Target, a transcriptional regulator from Bacillaceae: MRKLVHPDLENIKLSSVLYALSDPLRLKMVMELLENGELSYKELNNNLPKSTRSHHFKVLRENGVTFTDIRGIQCFVSLRQTDLEKRFPGLLNLLYHAANQFNCKCSL

Starting nanobody binder, numbered sequentially along the chain: QVQLVESGGGLVQPGRSLRLSCAASGYTSNFGLMAWYRQAPGKQRELVASILSVGYIDYADSVKGRFTISRDNGKNTVYLQMNSLKPEDTAVYYCNVGKNKYWGQGTQVTVSS

Here is the predicted structure of the unmutated complex.
């Protein structure tokens, strides 16, 4: 069984989270996950090449923002919401408020 | 298959209160955004209130201070407490889960003397 790397809760750094969120496509993916809960890689569709999408998922995963669960031939992504709220109380709420207030089509 | 069932609507006099409930079933992942919309005859459907699982809450200006949205994640249920009801609140109220993804069939609220 293939295992993906996820940082332990105590090792999630704010700078890593902010780096992961600095890209408009990754920010959009996070907003979709906030609104819809867990989604498959296929459901997080954005007209990008598969390799580019895989890179974005890796950046989000390895910087502690998302969890990827492999189920057979499909991958599902969820926010590490409980962990992020524990480490950075109110961060996700602030991000959602800011993105929603400006109709998050952030130059995508 | 996600199913949303609204309840709690009815006919009430101005100034009274109602509490709407929406129970979701068949949803296999975490609920993110849960919301109430309403549609009056001849009008477009409008957002009344929304609540995110992380606590973000948004209200339409017309209901702020009178309506309170809340959720029970353990029961997959969202609530709308509607106080100080006015005739202009008369509408069909719809439950929504996910940003405009899943909709209930609606419950009628009528505020009239």

All structures and effects on binding described here were computed, and none has been tested experimentally.

## Round 1

The binder received L33→K in CDR1 and G98→N in CDR3. L33 had packed on target E35 and shared a backbone hydrogen bond with it, while G98 only grazed target E35 and N36. With both replacements, affinity was predicted to increase, and this variant became the template.

K33 kept the old contacts and added a salt bridge to E35, while N98 packed on N36 and hydrogen-bonded to its backbone. Either or both could explain the gain.

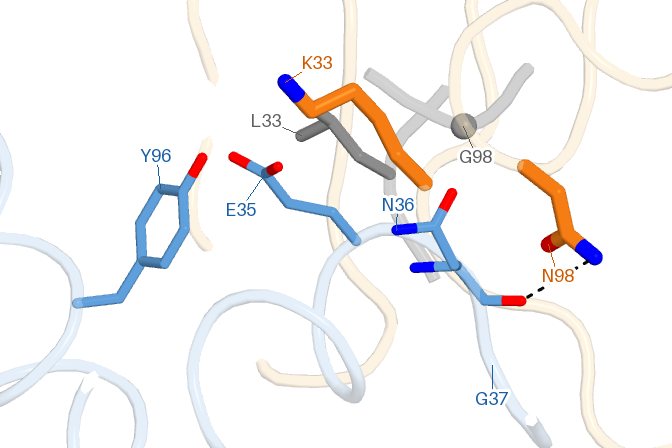
L33→K and G98→N near target E35 and N36, with old side chains gray, new ones orange and target residues blue. Only one of the repeated predictions is pictured each time, with dashes for its possible hydrogen bonds; only those that persist from model to model count as bonds in the text.

## Round 2

S53→L, in CDR2, replaced a serine that hydrogen-bonded to target Q81. The template's predicted affinity was retained, and the replacement was not adopted. Leucine packed on Q81 instead, perhaps offsetting the lost bond.

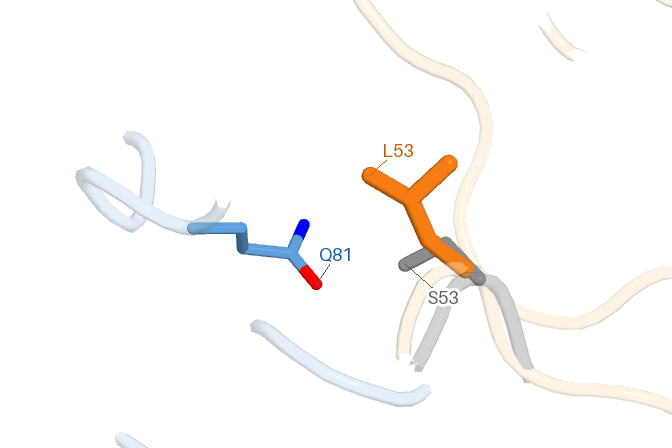
S53→L beside target Q81.

## Round 3

Y27→F and N30→L altered CDR1, where Y27 had no steady contact and N30 packed on target E38. This binder was expected to match the template, which was kept. F27 stayed unengaged and L30 merely brushed target G37 and Q81, so the packing on E38 apparently contributed little.

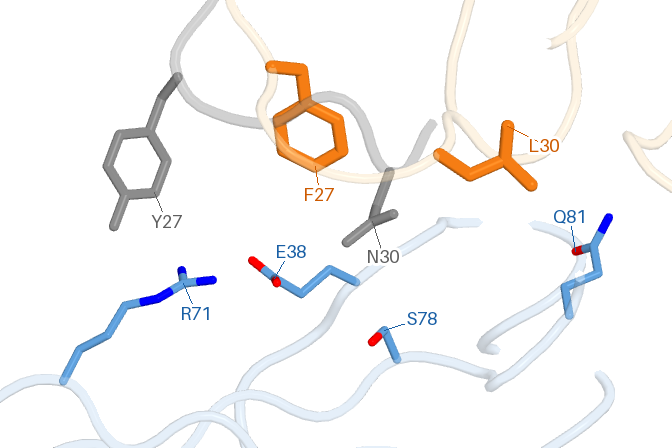
N30→L and Y27→F with target E38, R71, S78 and Q81.

## Round 4

F31→W came with G32→P in CDR1. F31 had lightly touched target G37, and G32 the stretch from L34 to G37. The predicted effect on affinity was strongly detrimental.

W31 found no steady partner. P32 packed on target E35, N36 and G37, but binder K33 lost its backbone bond and salt bridge to E35. Rigid proline may have distorted the loop, though tryptophan could share the blame.

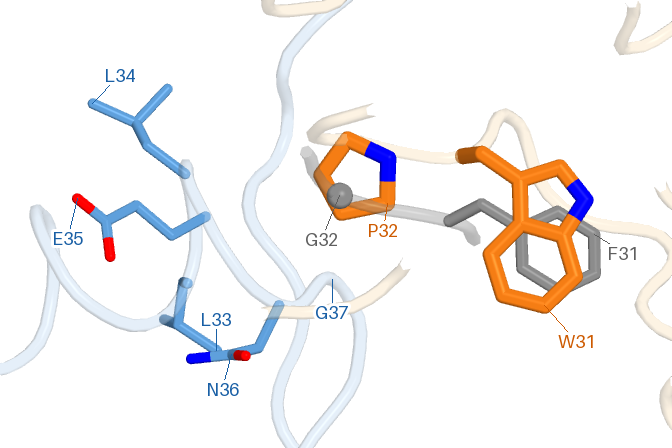
G32→P and F31→W along target residues L33 to G37.

## Round 5

T28→S changed a CDR1 residue without steady contacts, and V54→I changed a CDR2 residue that packed on target L34, L92 and N93 and hydrogen-bonded to N93 through its backbone. In the modeled complex, the variant bound about as favorably as the template, which stayed.

S28 grazed target E38. I54 extended the packing to Q81 but lacked the backbone bond, possibly an even trade.

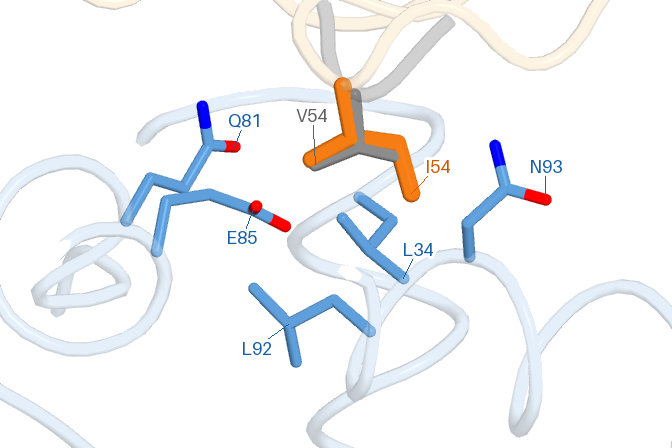
V54→I among target L34, Q81, L92 and N93.

## Round 6

S53→L returned alongside K99→R in CDR3. S53 had hydrogen-bonded to target Q81, and K99 had packed on E35 and N36, forming a salt bridge with E35. In silico, the pair lowered affinity.

L53 again packed on Q81, and R99 kept the salt bridge but no longer packed on N36. Since S53→L alone had been neutral, the bulkier arginine was the likelier cause.

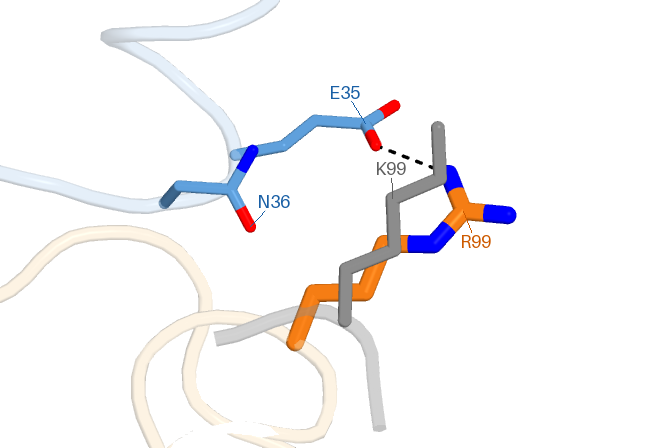
K99→R beside target E35 and N36.

## Round 7

G32→T gave a side chain to the glycine that skimmed target L34 through G37. With this replacement, affinity was predicted to decrease.

T32 hydrogen-bonded to the target backbone at L34 and G37, and binder K99 and K101 also gained bonds. Yet K33 lost its backbone bond to target E35, as it had with proline, and V54 lost its bond to N93. A side chain here probably displaced the binder from a better fit.

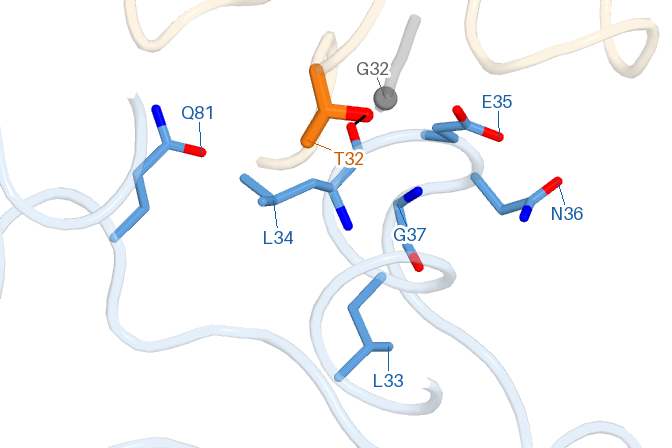
G32→T near target L34, E35 and G37.

## Round 8

L52→E replaced a CDR2 leucine packed on target L34, E35 and Y96. Predicted affinity diminished relative to the template.

E52 hydrogen-bonded to Y96 but gave up the packing on L34 and sat close to the like-charged E35, whose salt bridge to binder K33 disappeared. Repulsion and lost hydrophobic contact were the likely costs.

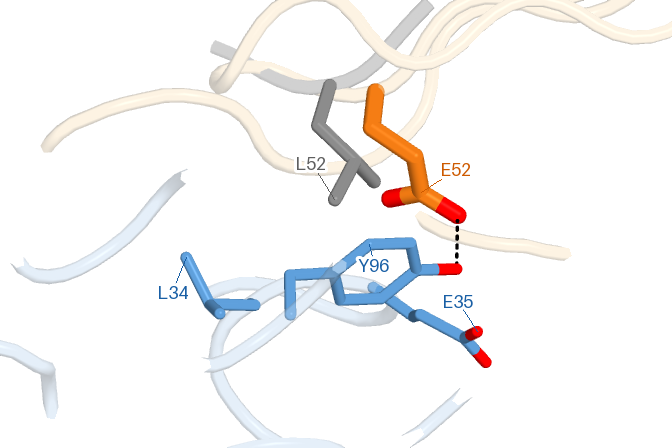
L52→E with target L34, E35 and Y96.

## Round 9

Y27→S removed an aromatic ring that had no steady target contact. The resulting binder was expected to equal the template and was not taken forward. Serine found no partner either, consistent with a position then outside the interface.

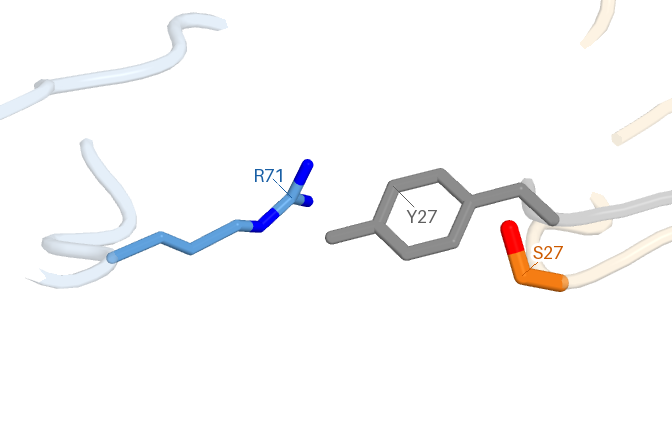
Y27→S with target R71.

## Round 10

Y27→K put a positive charge at the same unengaged position. No effect on affinity was expected, and the template kept its tyrosine. K27 made no steady contact, and new contacts elsewhere, including a bond from binder K33 to target Y96, brought no evident benefit.

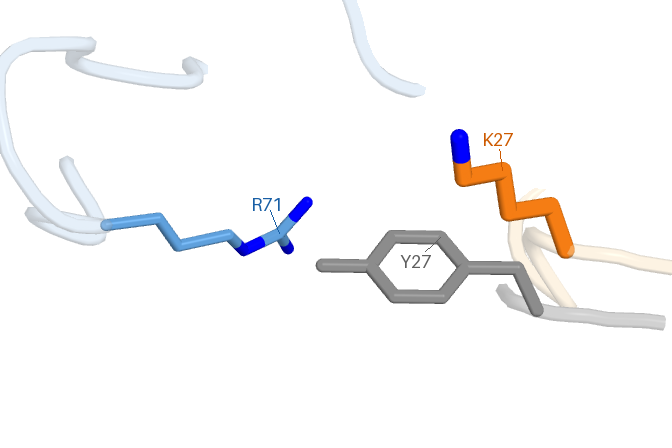
Y27→K with target R71.

## Round 11

G32→T was combined with S53→Q. The glycine had skimmed target L34 through G37, and the serine had bonded to Q81. The modeled variant bound far less favorably than the template.

T32 repeated its bonds to the target backbone, and binder K33 again lost its backbone bond to E35. Q53 still bonded to Q81, but binder L52 came off target L34. The drop exceeded that for G32→T alone, suggesting that the longer glutamine added strain in this setting.

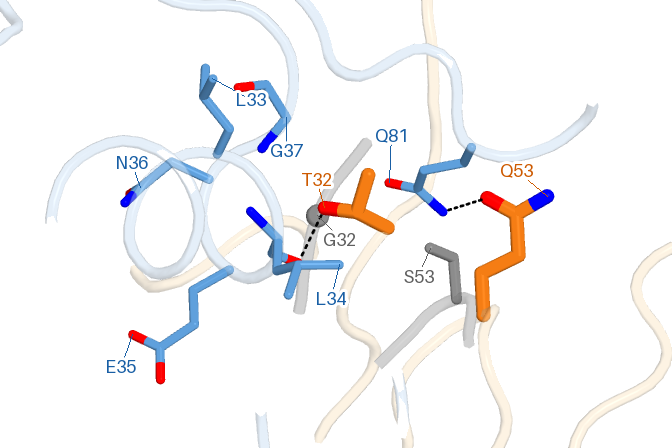
G32→T and S53→Q with target L34, E35, G37 and Q81.

## Round 12

V54→I was paired with K99→T. V54 had contacted target L34, L92 and N93, while K99 had packed on N36 and formed a salt bridge with E35. In silico, these replacements raised affinity, and both entered the template.

I54 added packing on Q81, this time keeping the backbone bond to N93. T99 hydrogen-bonded to the side chain and backbone of E35, and binder Y56 gained bonds to target N93 and H97. Short-range hydrogen bonding may have suited position 99 better than a long charged side chain, although neither replacement was tried alone.

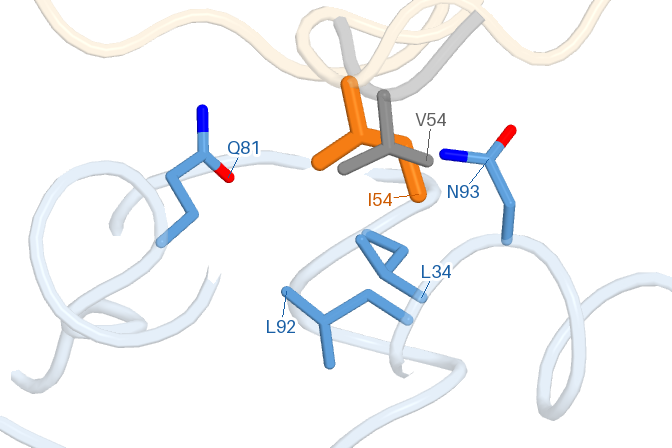
V54→I against target L34, Q81, L92 and N93.

## Round 13

I54→L and N98→D came next. I54 had packed on target L34, Q81, L92 and N93, and N98 had bonded to the backbone of N36. With this pair, affinity was predicted to fall sharply.

L54 lost contact with N93, and binder L52 left target L34. D98 still packed on N36 but lost the hydrogen bond, plausibly because aspartate lacks asparagine's donor group. Altered shape and added negative charge may both have mattered.

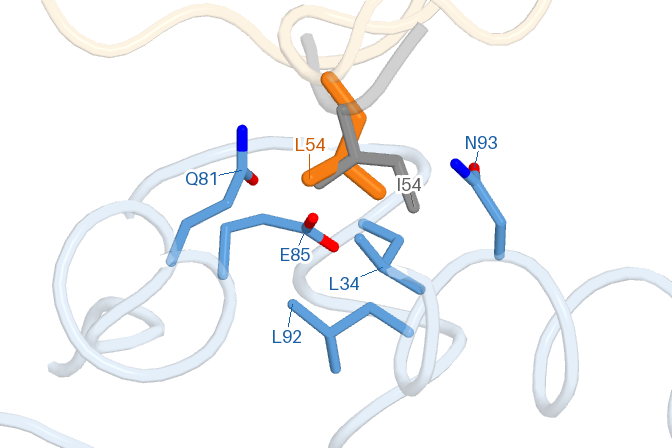
I54→L among target L34, Q81, E85, L92 and N93.

## Round 14

N30→K replaced a CDR1 residue that now packed on target E38 and shared a backbone bond with it. Predicted affinity improved, and this became the template.

K30 kept the backbone bond and reached S78 on a target strand with a hydrogen bond. Binder Y27 also engaged, packing on target F76 and bonding to the backbone of E38. Lysine's length and polar tip probably helped seat CDR1.

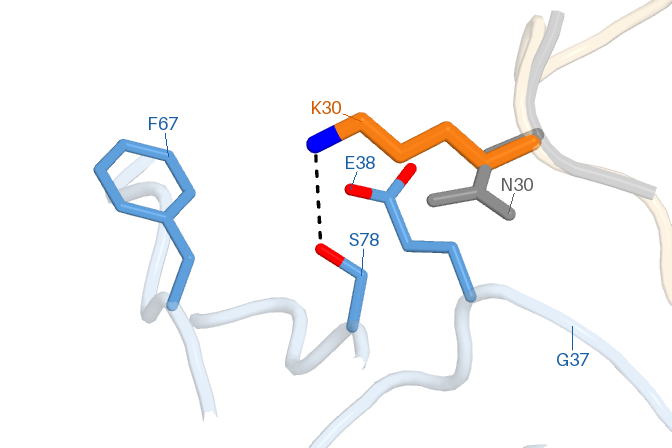
N30→K near target E38, F67 and S78.

## Round 15

K33→L restored the starting residue in place of a lysine that formed a salt bridge with target E35 and a hydrogen bond with Y96. This binder was expected to underperform the template.

Leucine preserved the backbone bond and packing on E35 but could make neither polar side-chain contact, and binder T99 lost its bond to the E35 backbone. This single reversal suggested that lysine's charged tip was useful in its own right.

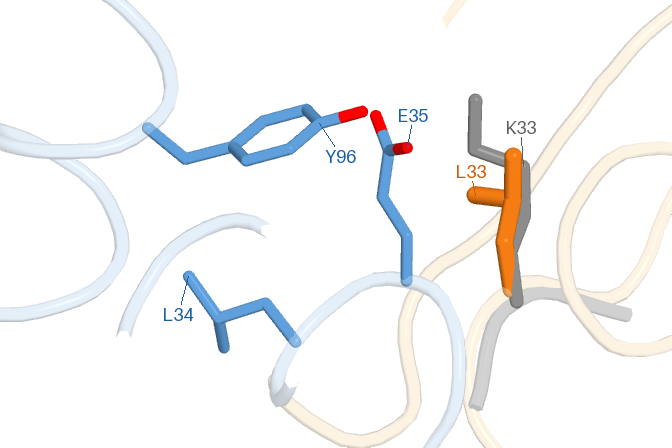
K33→L with target L34, E35 and Y96.

## Round 16

Y27→P accompanied Y56→K in CDR2. Y27 had contacted target E38 and F76, while Y56 had packed on Y96 and H97 and hydrogen-bonded to H97. The computed effect on affinity was severely detrimental.

P27 had no steady contact, and binder T28 and K30 lost their hydrogen bonds to the target. K56 retained only the packing on Y96. A reshaped CDR1 and the missing ring at 56 were both plausible causes.

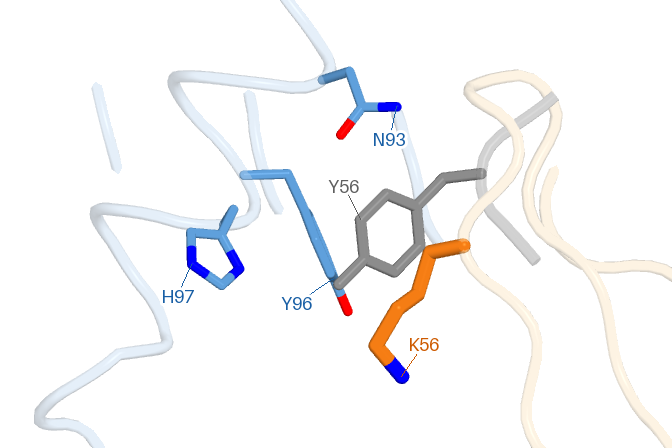
Y56→K near target N93, Y96 and H97.

## Round 17

T28→K was tried with Y56→S. T28 had packed on and hydrogen-bonded to target E38, and Y56 had rested against Y96 and H97. In the model, the variant bound less favorably than the template.

K28 exchanged its bond to E38 for a salt bridge with target E43. S56 bonded to N93 and H97 but lost the aromatic packing, which the new polar contacts may have been unable to replace.

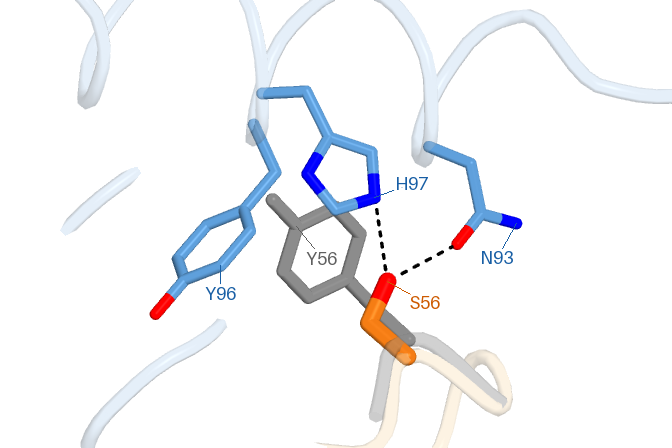
Y56→S near target N93, Y96 and H97.

## Round 18

T28→K was paired with T99→N, replacing threonines that hydrogen-bonded to target E38 and E35, respectively. In silico, the combination reduced affinity.

K28 again formed a salt bridge with target E43 and now bonded to the E38 backbone, while N99 only grazed E35 and N36. Losing threonine's hold on E35 offered an explanation, but K28 could also have contributed.

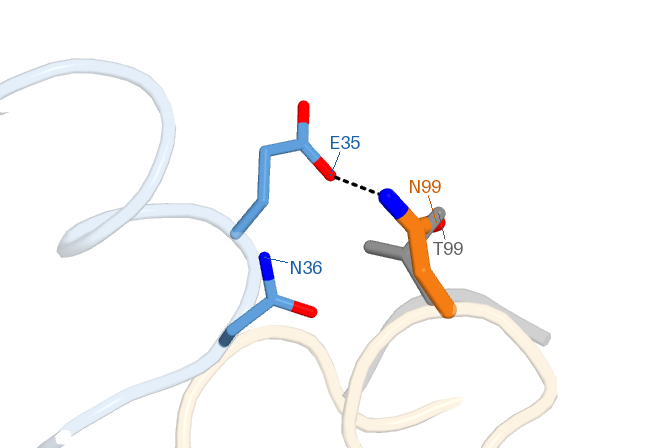
T99→N beside target E35 and N36.

## What the predictions favor

The best design came from round 14. It carried N30→K, L33→K, V54→I, G98→N and K99→T, and was predicted to bind far better than the starting nanobody, with a confidently modeled interface.

Final sequence: QVQLVESGGGLVQPGRSLRLSCAASGYTSKFGKMAWYRQAPGKQRELVASILSIGYIDYADSVKGRFTISRDNGKNTVYLQMNSLKPEDTAVYYCNVNTNKYWGQGTQVTVSS

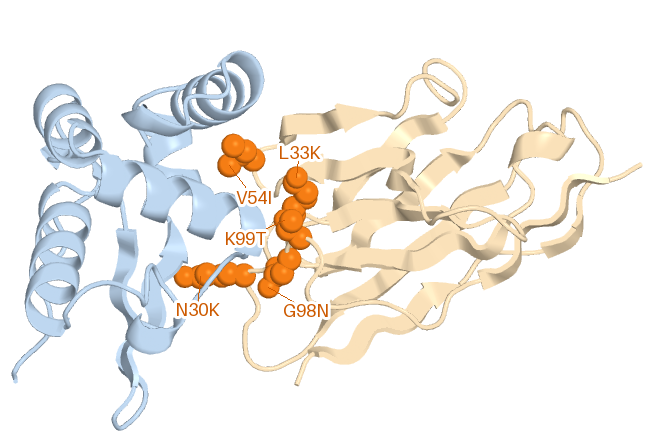
The final complex, with the target pale blue, the binder pale orange and side chains that differ from the start as orange spheres.

Along the target's acidic E35 to E38 stretch, the predictions favored hydrogen-bond donors on the binder: lysine at 33 and threonine at 99 for E35, asparagine at 98 for N36, and lysine at 30, which held E38 and reached S78. Y27 and T28 supported that edge in the final design, and glycine at 32 seemed to preserve the backbone pairing with E35.

Against the target helices bearing L34, L92, Y96 and H97, the models favored nonpolar and aromatic packing from binder L52, I54 or V54, and Y56, while position 53 tolerated serine or leucine. They argued against side chains at 32, acidic residues near target E35 or N36, and proline in CDR1, though some of that evidence came from paired replacements. Extra hydrogen bonds or salt bridges were not expected to help when they came at the cost of established backbone pairing or packing.